Client: What surface of the target, an L-rhamnose mutarotase from Pseudomonadota, does this 87-residue minibinder cover?

Target: MKTFVRILDLKDDDRLIEEYKRHHKAVWPQVIQSLRKTGVIDMNIYAFGNRLVMLLATEDEYQPEDAFQQYLSFDPACVEWEEKMGQYQQPVPGAPPGAKWVSMECCFSLSDYQ

Starting binder: MSLSEEEVEEVFKKFDKAFRLILKRNPDLSFEEFLEYAKAFFKIYLYAYYSGVLDDEEIDRMAEAALRFYLLRIFEYYEELKKEVEQ

Consultant: A helical stretch and its neighboring loops. The binder's first helix lies along target D66 to F74. Its second runs across target V79, E83 and Q87 toward the loop at P97 and G98, and its third reaches target K11. All structures and binding effects here are computer predictions, not measurements. Each variant is built on the best design so far, the template.

Client: Are K to R at position 14 and F to V at position 41 bad news for binding?

Consultant: Yes, predicted binding is weaker, so the template stays. In the first helix, R14 keeps the backbone hydrogen bond to target Q69. In the second, F41 rests against target L72 and V79, whereas the smaller valine only grazes V79. Neighboring binder residues gain contacts, but perhaps too little to replace the ring.

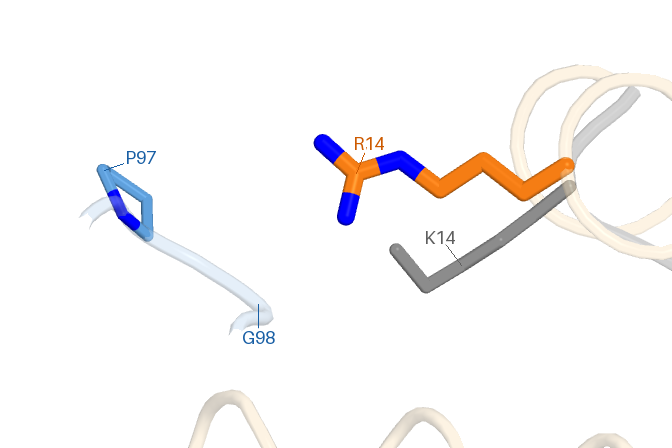
K to R at position 14, with the old side chain gray, the new one orange, and target P97 and G98 blue. Dashes in these pictures mark polar contacts in a single prediction; the text goes by what most predictions agree on, which may be fewer bonds.

Client: In the model, do A to G at position 18 and R to Y at position 25 tighten or loosen the complex?

Consultant: They loosen it greatly, leaving no reliable placement for the binder. In the template's first helix, A18 sits against target Q69, while R25 hydrogen-bonds to target S73 and touches F74. Glycine may destabilize the helix, and tyrosine may fail to reproduce arginine's bonds.

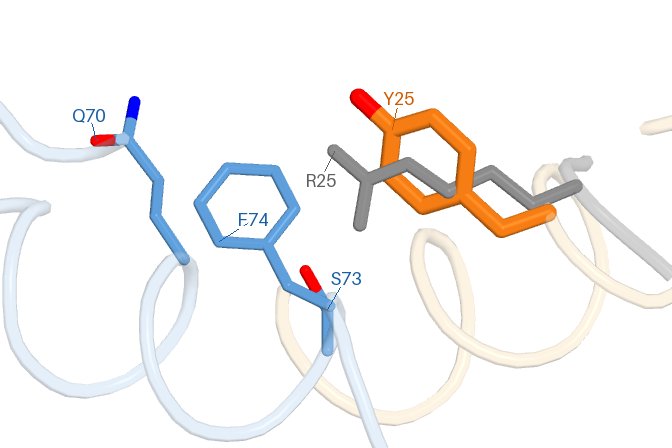
R to Y at position 25, with target Q70, S73 and F74.

Client: Do S to G at position 51 and K to R at position 83 compromise binding?

Consultant: No, they bring a large predicted improvement, and both enter the template. The binder's loop residue S51 hydrogen-bonds to the backbone of target Q89 and touches Q90; glycine instead bonds through its own backbone to target K11. Binder position 83, in the third helix, makes no lasting contact either way. A small, flexible residue may let the loop settle better, though neither edit is tested alone.

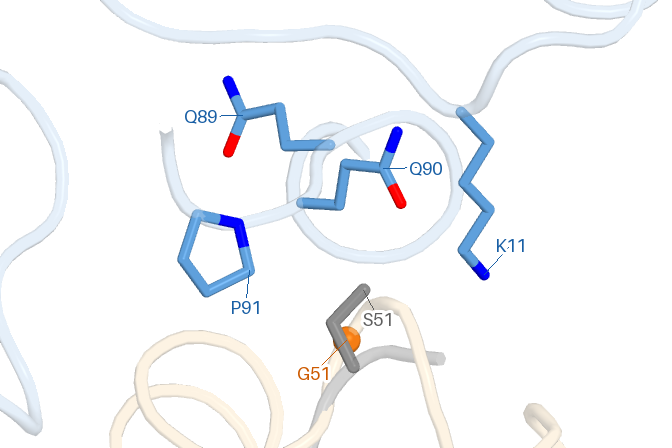
S to G at position 51, with target K11, Q89, Q90 and P91.

Client: Is D to N at position 56 likely to strengthen predicted binding?

Consultant: Yes, stronger binding is predicted, and the edit is kept. In the third helix, D56 forms a salt bridge with target K11 and touches Q87. Asparagine retains that touch and hydrogen-bonds to both K11 and the Q87 backbone. Its amide can donate as well as accept hydrogen bonds, which seems worth more here than the charge.

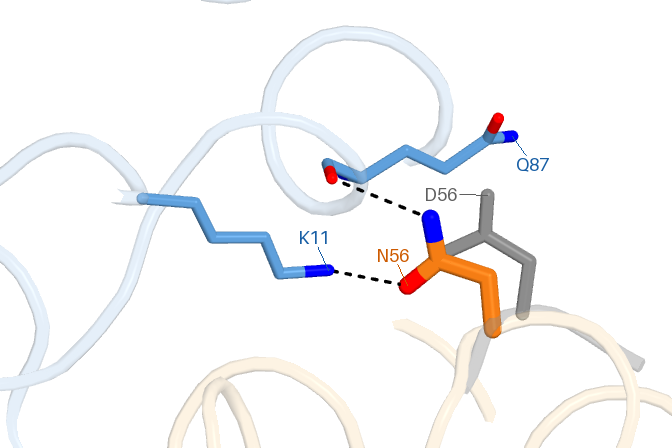
D to N at position 56, with target K11 and Q87.

Client: Is weaker binding expected with Y to R at position 47 and G to Y at position 52?

Consultant: Yes, weaker binding is predicted, so neither stays. Y47, in the second helix, covers target G86 and Q87; arginine bonds to the G86 backbone but gives up Q87. The new loop tyrosine reaches target P91, yet binder K14, F41 and I44 all lose contacts, suggesting a shifted fit.

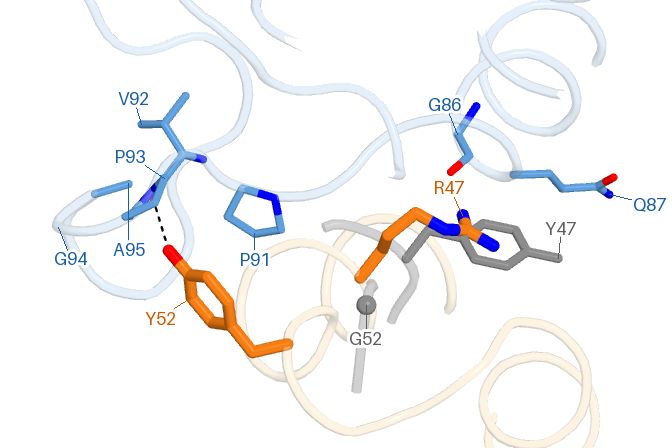
Y to R at position 47 and G to Y at position 52, with target G86, Q87 and P91 through A95.

Client: Are Y to F at position 47 and G to K at position 51 bad news?

Consultant: Yes, the prediction is far worse, with no trustworthy bound arrangement. Phenylalanine removes only the hydroxyl from the ring covering target G86 and Q87. Lysine adds length and positive charge where glycine skims target Q89 to P91. Crowding is plausible, but no contacts are available to confirm it.

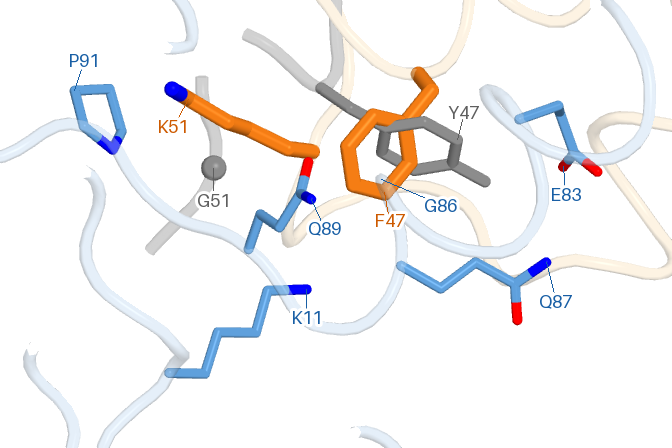
Y to F at position 47 and G to K at position 51, with target K11, E83, G86, Q87, Q89 and P91.

Client: Do F to Y at position 41 and I to L at position 44 tighten or loosen the modelled complex?

Consultant: They loosen it considerably. Both sit in the second helix. The ring at 41 trades target V79 for L72, while leucine keeps target E82 and E83 and adds L72. These contacts don't explain so large a drop, though burying a hydroxyl among hydrophobic residues could be costly.

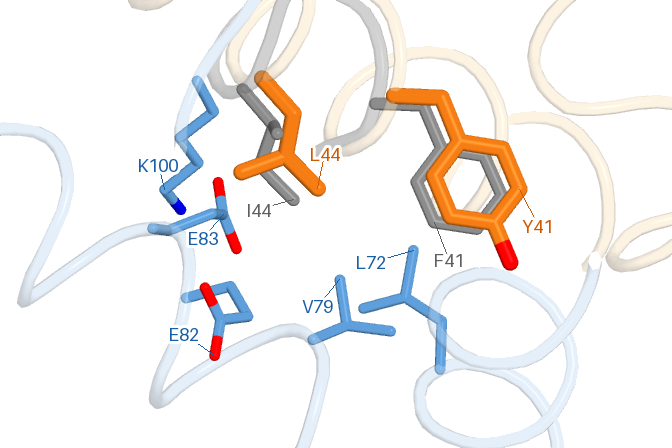
F to Y at position 41 and I to L at position 44, with target L72, V79, E82 and E83.

Client: Do F to E at position 15 and R to Y at position 25 compromise binding?

Consultant: Yes, severely, in the prediction. Binder F15 leans on target L72; glutamate instead hydrogen-bonds to target Q69. Tyrosine loses arginine's hold on target S73 and F74, and binder positions 14, 16 and 17 lose their backbone bonds to Q69. The first helix appears to lose its grip at both ends of the patch.

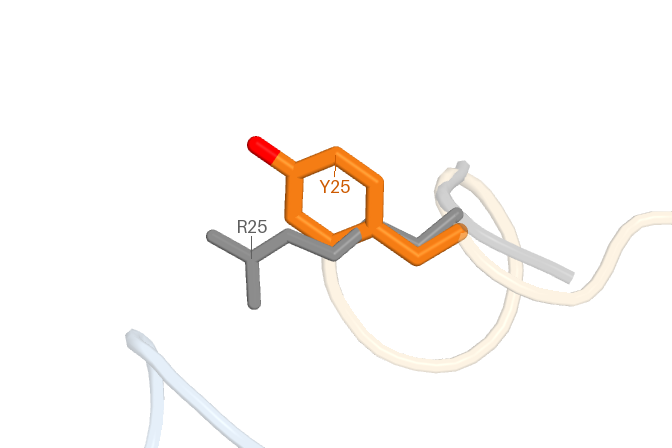
R to Y at position 25, with the old binder laid onto the new pose and no target residue close enough to draw.

Client: Is Y to L at position 37 likely to strengthen binding in the model?

Consultant: No, it is predicted to weaken it. Both side chains touch target V79 from the second helix, so the contacts offer no clear reason. The broad aromatic ring may simply fill this spot better.

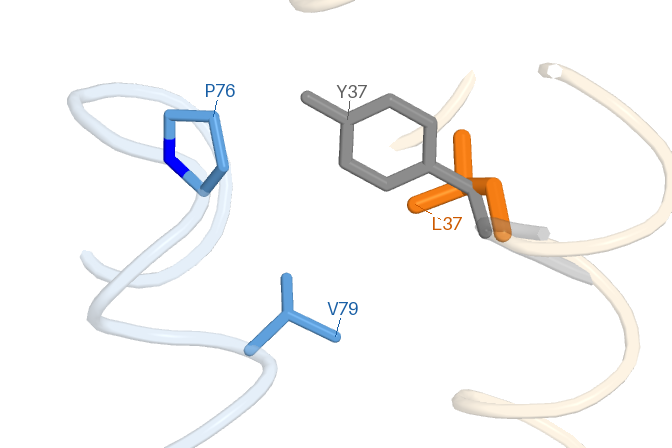
Y to L at position 37, with target P76 and V79.

Client: Are K to L at position 17 and A to L at position 40 expected to weaken binding?

Consultant: No, better binding is expected, and both join the template. L17 gives up lysine's salt bridge with target D66 but still lies against D66 and Q69. In the second helix, L40 settles onto target V79 and E83, which alanine hardly reaches. Binder Y47 also gains a hydrogen bond to E83, although binder D60 now brings a like charge near it. Fuller packing may explain the gain, but the credit cannot be divided.

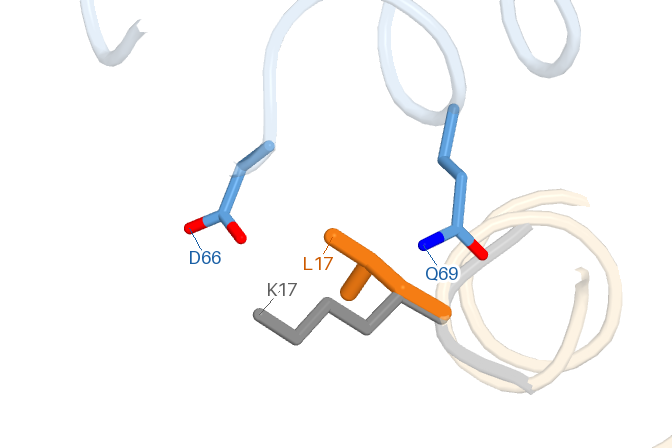
K to L at position 17, with target D66 and Q69.

Client: Is E to A at position 86 bad news for binding?

Consultant: No, neither good nor bad in the prediction, so the template keeps E86. Neither side chain engages the target from the end of the third helix. Binder L40 picks up target E80, without evident benefit.

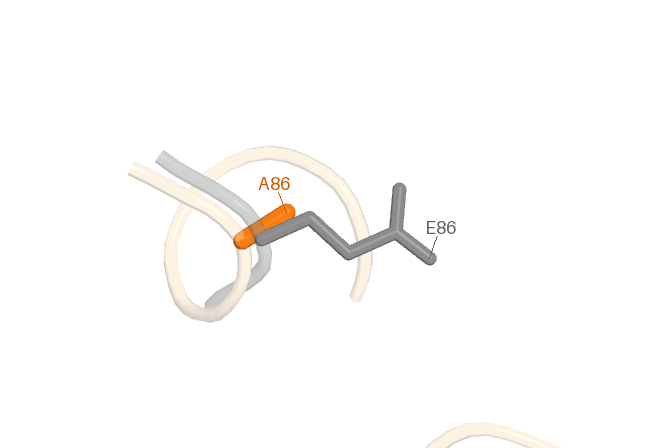
E to A at position 86, with no target residue near enough to draw.

Client: In the model, do L to H at position 21 and G to A at position 51 tighten or loosen the complex?

Consultant: They loosen it sharply. Binder L21 rests on target Q70 and S73; histidine leaves Q70 for F74 and bonds to the S73 backbone. Binder D16 loses its bond to target Q69, and L17 loses target D66, hinting at a displaced first helix. Alanine brushes the target loop much as glycine does, though it could restrict the binder's backbone.

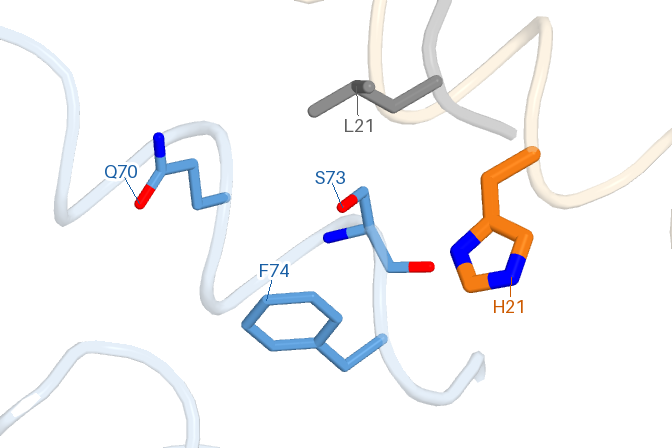
L to H at position 21, with target Q70, S73 and F74.

Client: Does Y to F at position 49 compromise binding?

Consultant: No, it is predicted to match the template, which stays unchanged. Either ring lies against target P97 and G98 from the second helix, so the hydroxyl seems dispensable.

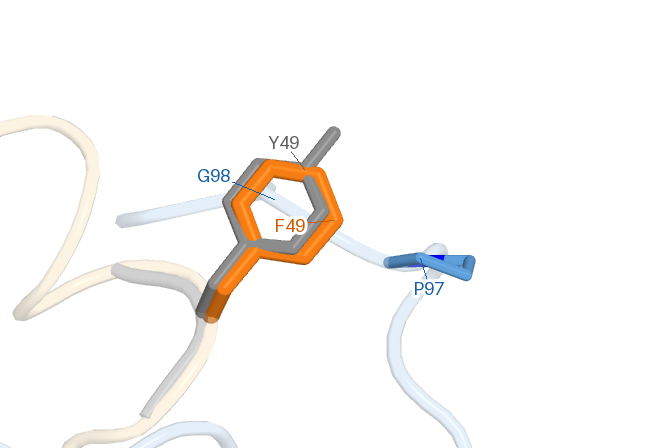
Y to F at position 49, with target P97 and G98.

Client: Is A to V at position 18 likely to strengthen predicted binding?

Consultant: No, the model has it weakening. Valine keeps alanine's contacts with target Q69 and adds L72 and S73. However, binder D16 loses its bond to Q69, and binder F41 loses L72. The branched side chain may wedge the surfaces apart, displacing more useful contacts than it adds.

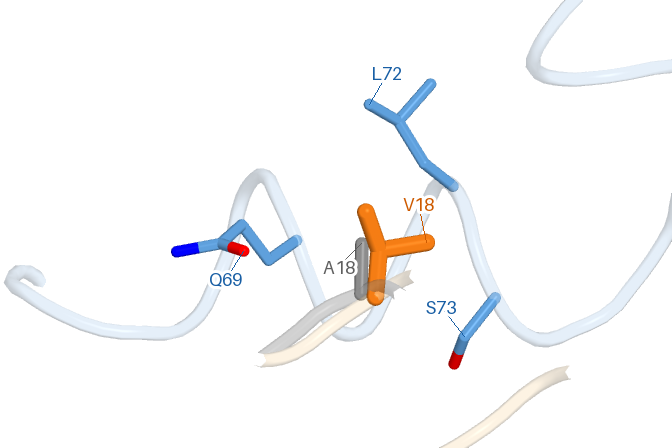
A to V at position 18, with target Q69, L72 and S73.

Client: Is poorer binding expected from Y to L at position 49 and G to V at position 51?

Consultant: Yes, much weaker binding is predicted. Leucine scarcely reaches target P97 and G98, where the ring sits. Valine presses against target K11, Q90 and P91, and binder N56 loses its bond to the target Q87 backbone. Too little bulk at one site and too much at the other could both contribute.

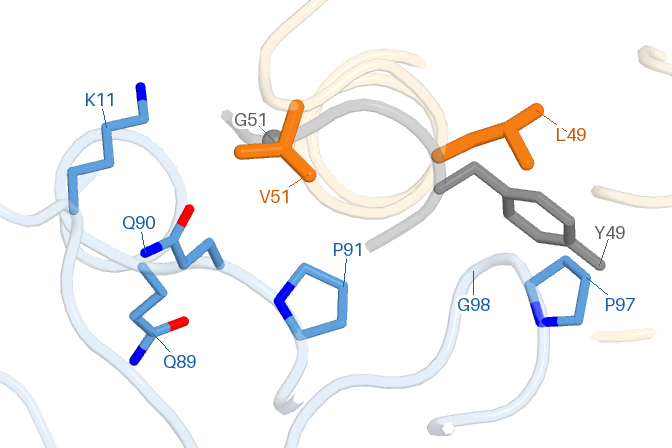
Y to L at position 49 and G to V at position 51, with target K11, Q89 through P91, P97 and G98.

Client: Is K to P at position 43 bad news?

Consultant: Yes, predicted binding is far worse, and the binder cannot be placed with confidence. Binder K43 lies against target E83 and forms a salt bridge with it. Proline lacks both the charge and the backbone hydrogen a helix relies on, so it probably distorts the second helix too.

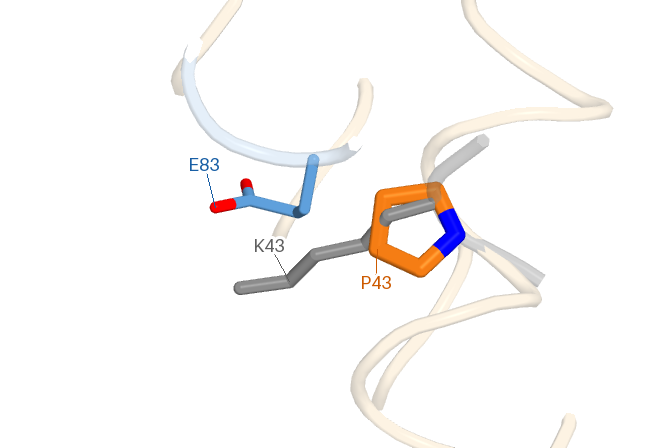
K to P at position 43, with the variant laid onto the earlier design's pose beside target E83.

Client: Do Y to L at position 37 and Y to R at position 47 tighten or loosen the modelled complex?

Consultant: They loosen it. Leucine keeps target V79 but loses P76. Arginine replaces tyrosine's hydrogen bond to target E83 with a salt bridge, while binder K43 loses its own, so the bridge may merely change hands. Binder F15 and I44 also lose contacts.

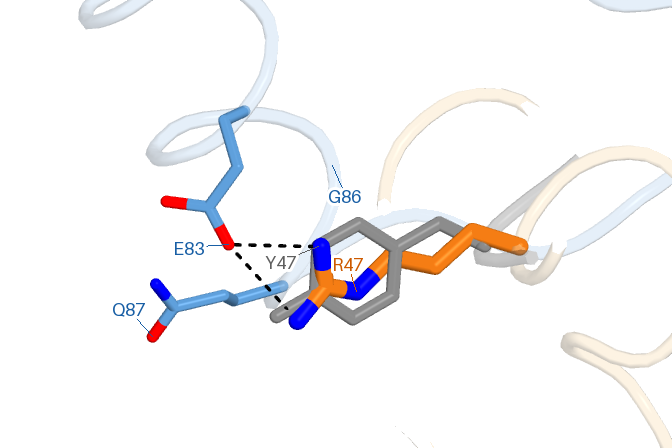
Y to R at position 47, with target E83, G86 and Q87.

Client: Do L to I at position 21 and I to V at position 44 compromise binding?

Consultant: Yes, the predicted loss is large. Each keeps its target partners, Q70 and S73 for position 21, E82 and E83 for position 44. Yet binder R25 loses its hydrogen bonds to S73, and binder K43 its salt bridge. Small changes in shape apparently unsettle the polar contacts nearby.

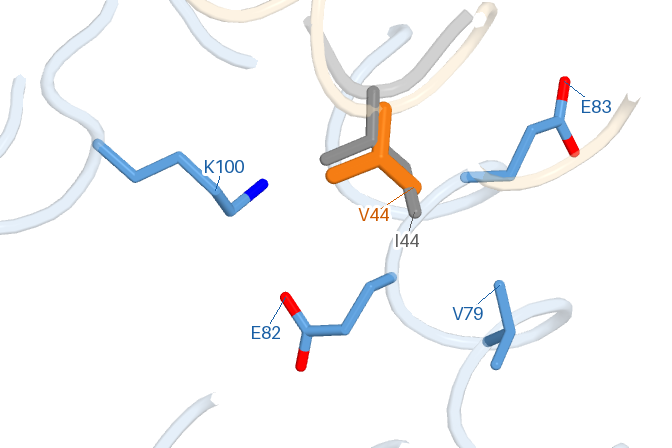
I to V at position 44, with target V79, E82, E83 and K100.

Client: Is K to R at position 14, alone, expected to strengthen binding?

Consultant: No, it is predicted to be about neutral and isn't kept. Arginine retains the bonds to target Q69 and G98, lies against G98 and adds a bond to the P97 backbone, to no clear advantage. That points to valine at 41 as the liability in the earlier pairing, although the template differs.

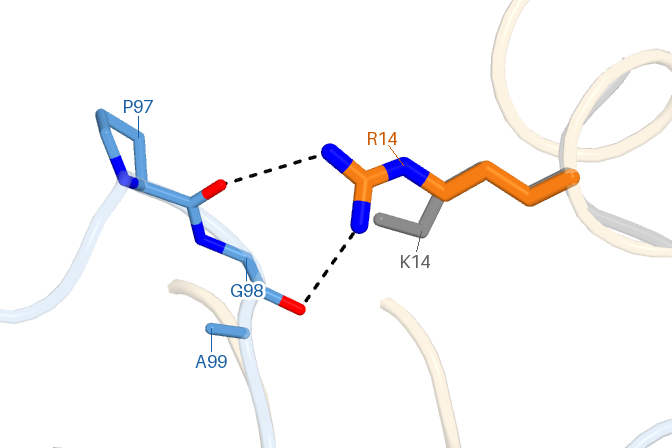
K to R at position 14, with target P97, G98 and A99.

Client: Which design comes out best overall?

Consultant: The one carrying K to L at position 17, A to L at position 40, S to G at position 51, D to N at position 56 and K to R at position 83. Its predicted binding is far better than the starting design's, and its interface is modelled with confidence.

Final binder: MSLSEEEVEEVFKKFDLAFRLILKRNPDLSFEEFLEYAKLFFKIYLYAYYGGVLDNEEIDRMAEAALRFYLLRIFEYYEELKREVEQ

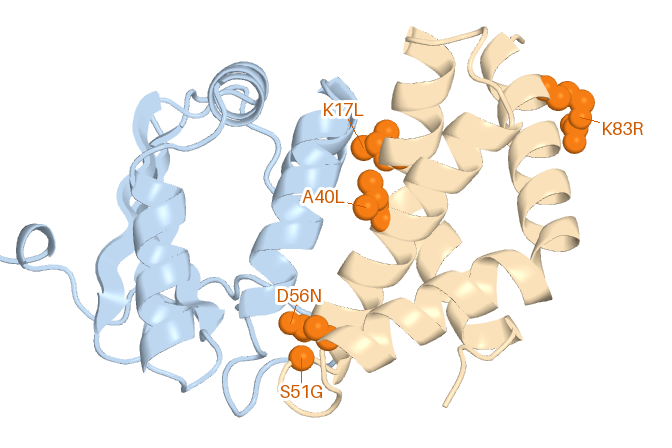
The whole final complex, with the target pale blue, the binder pale orange and side chains that differ from the start as orange spheres.

Client: So what does this target want from a binder?

Consultant: Along target D66 to F74, the predictions favor a closely seated first helix, with small A18, hydrophobic F15, L17 and L21, and R25 bonding to target S73. Across target P76 to Q87, they favor aromatic Y37, F41 and Y47, aliphatic L40 and I44, and positive K43 facing target E83. Either tyrosine or phenylalanine at binder position 49 suits target P97 and G98. Near target K11, they favor glycine at 51 and a neutral amide at 56. Many of these preferences rest on paired edits; those at 18, 37, 43, 49 and 56 have single-edit support.

The predictions argue against proline within the second helix, added bulk at 18 and swapping interface rings for smaller aliphatic groups. Every variant that replaces G51, R25, L21 or I44 fares far worse, though always alongside another edit. Above all, they discourage gaining a local contact at the cost of the surrounding fit.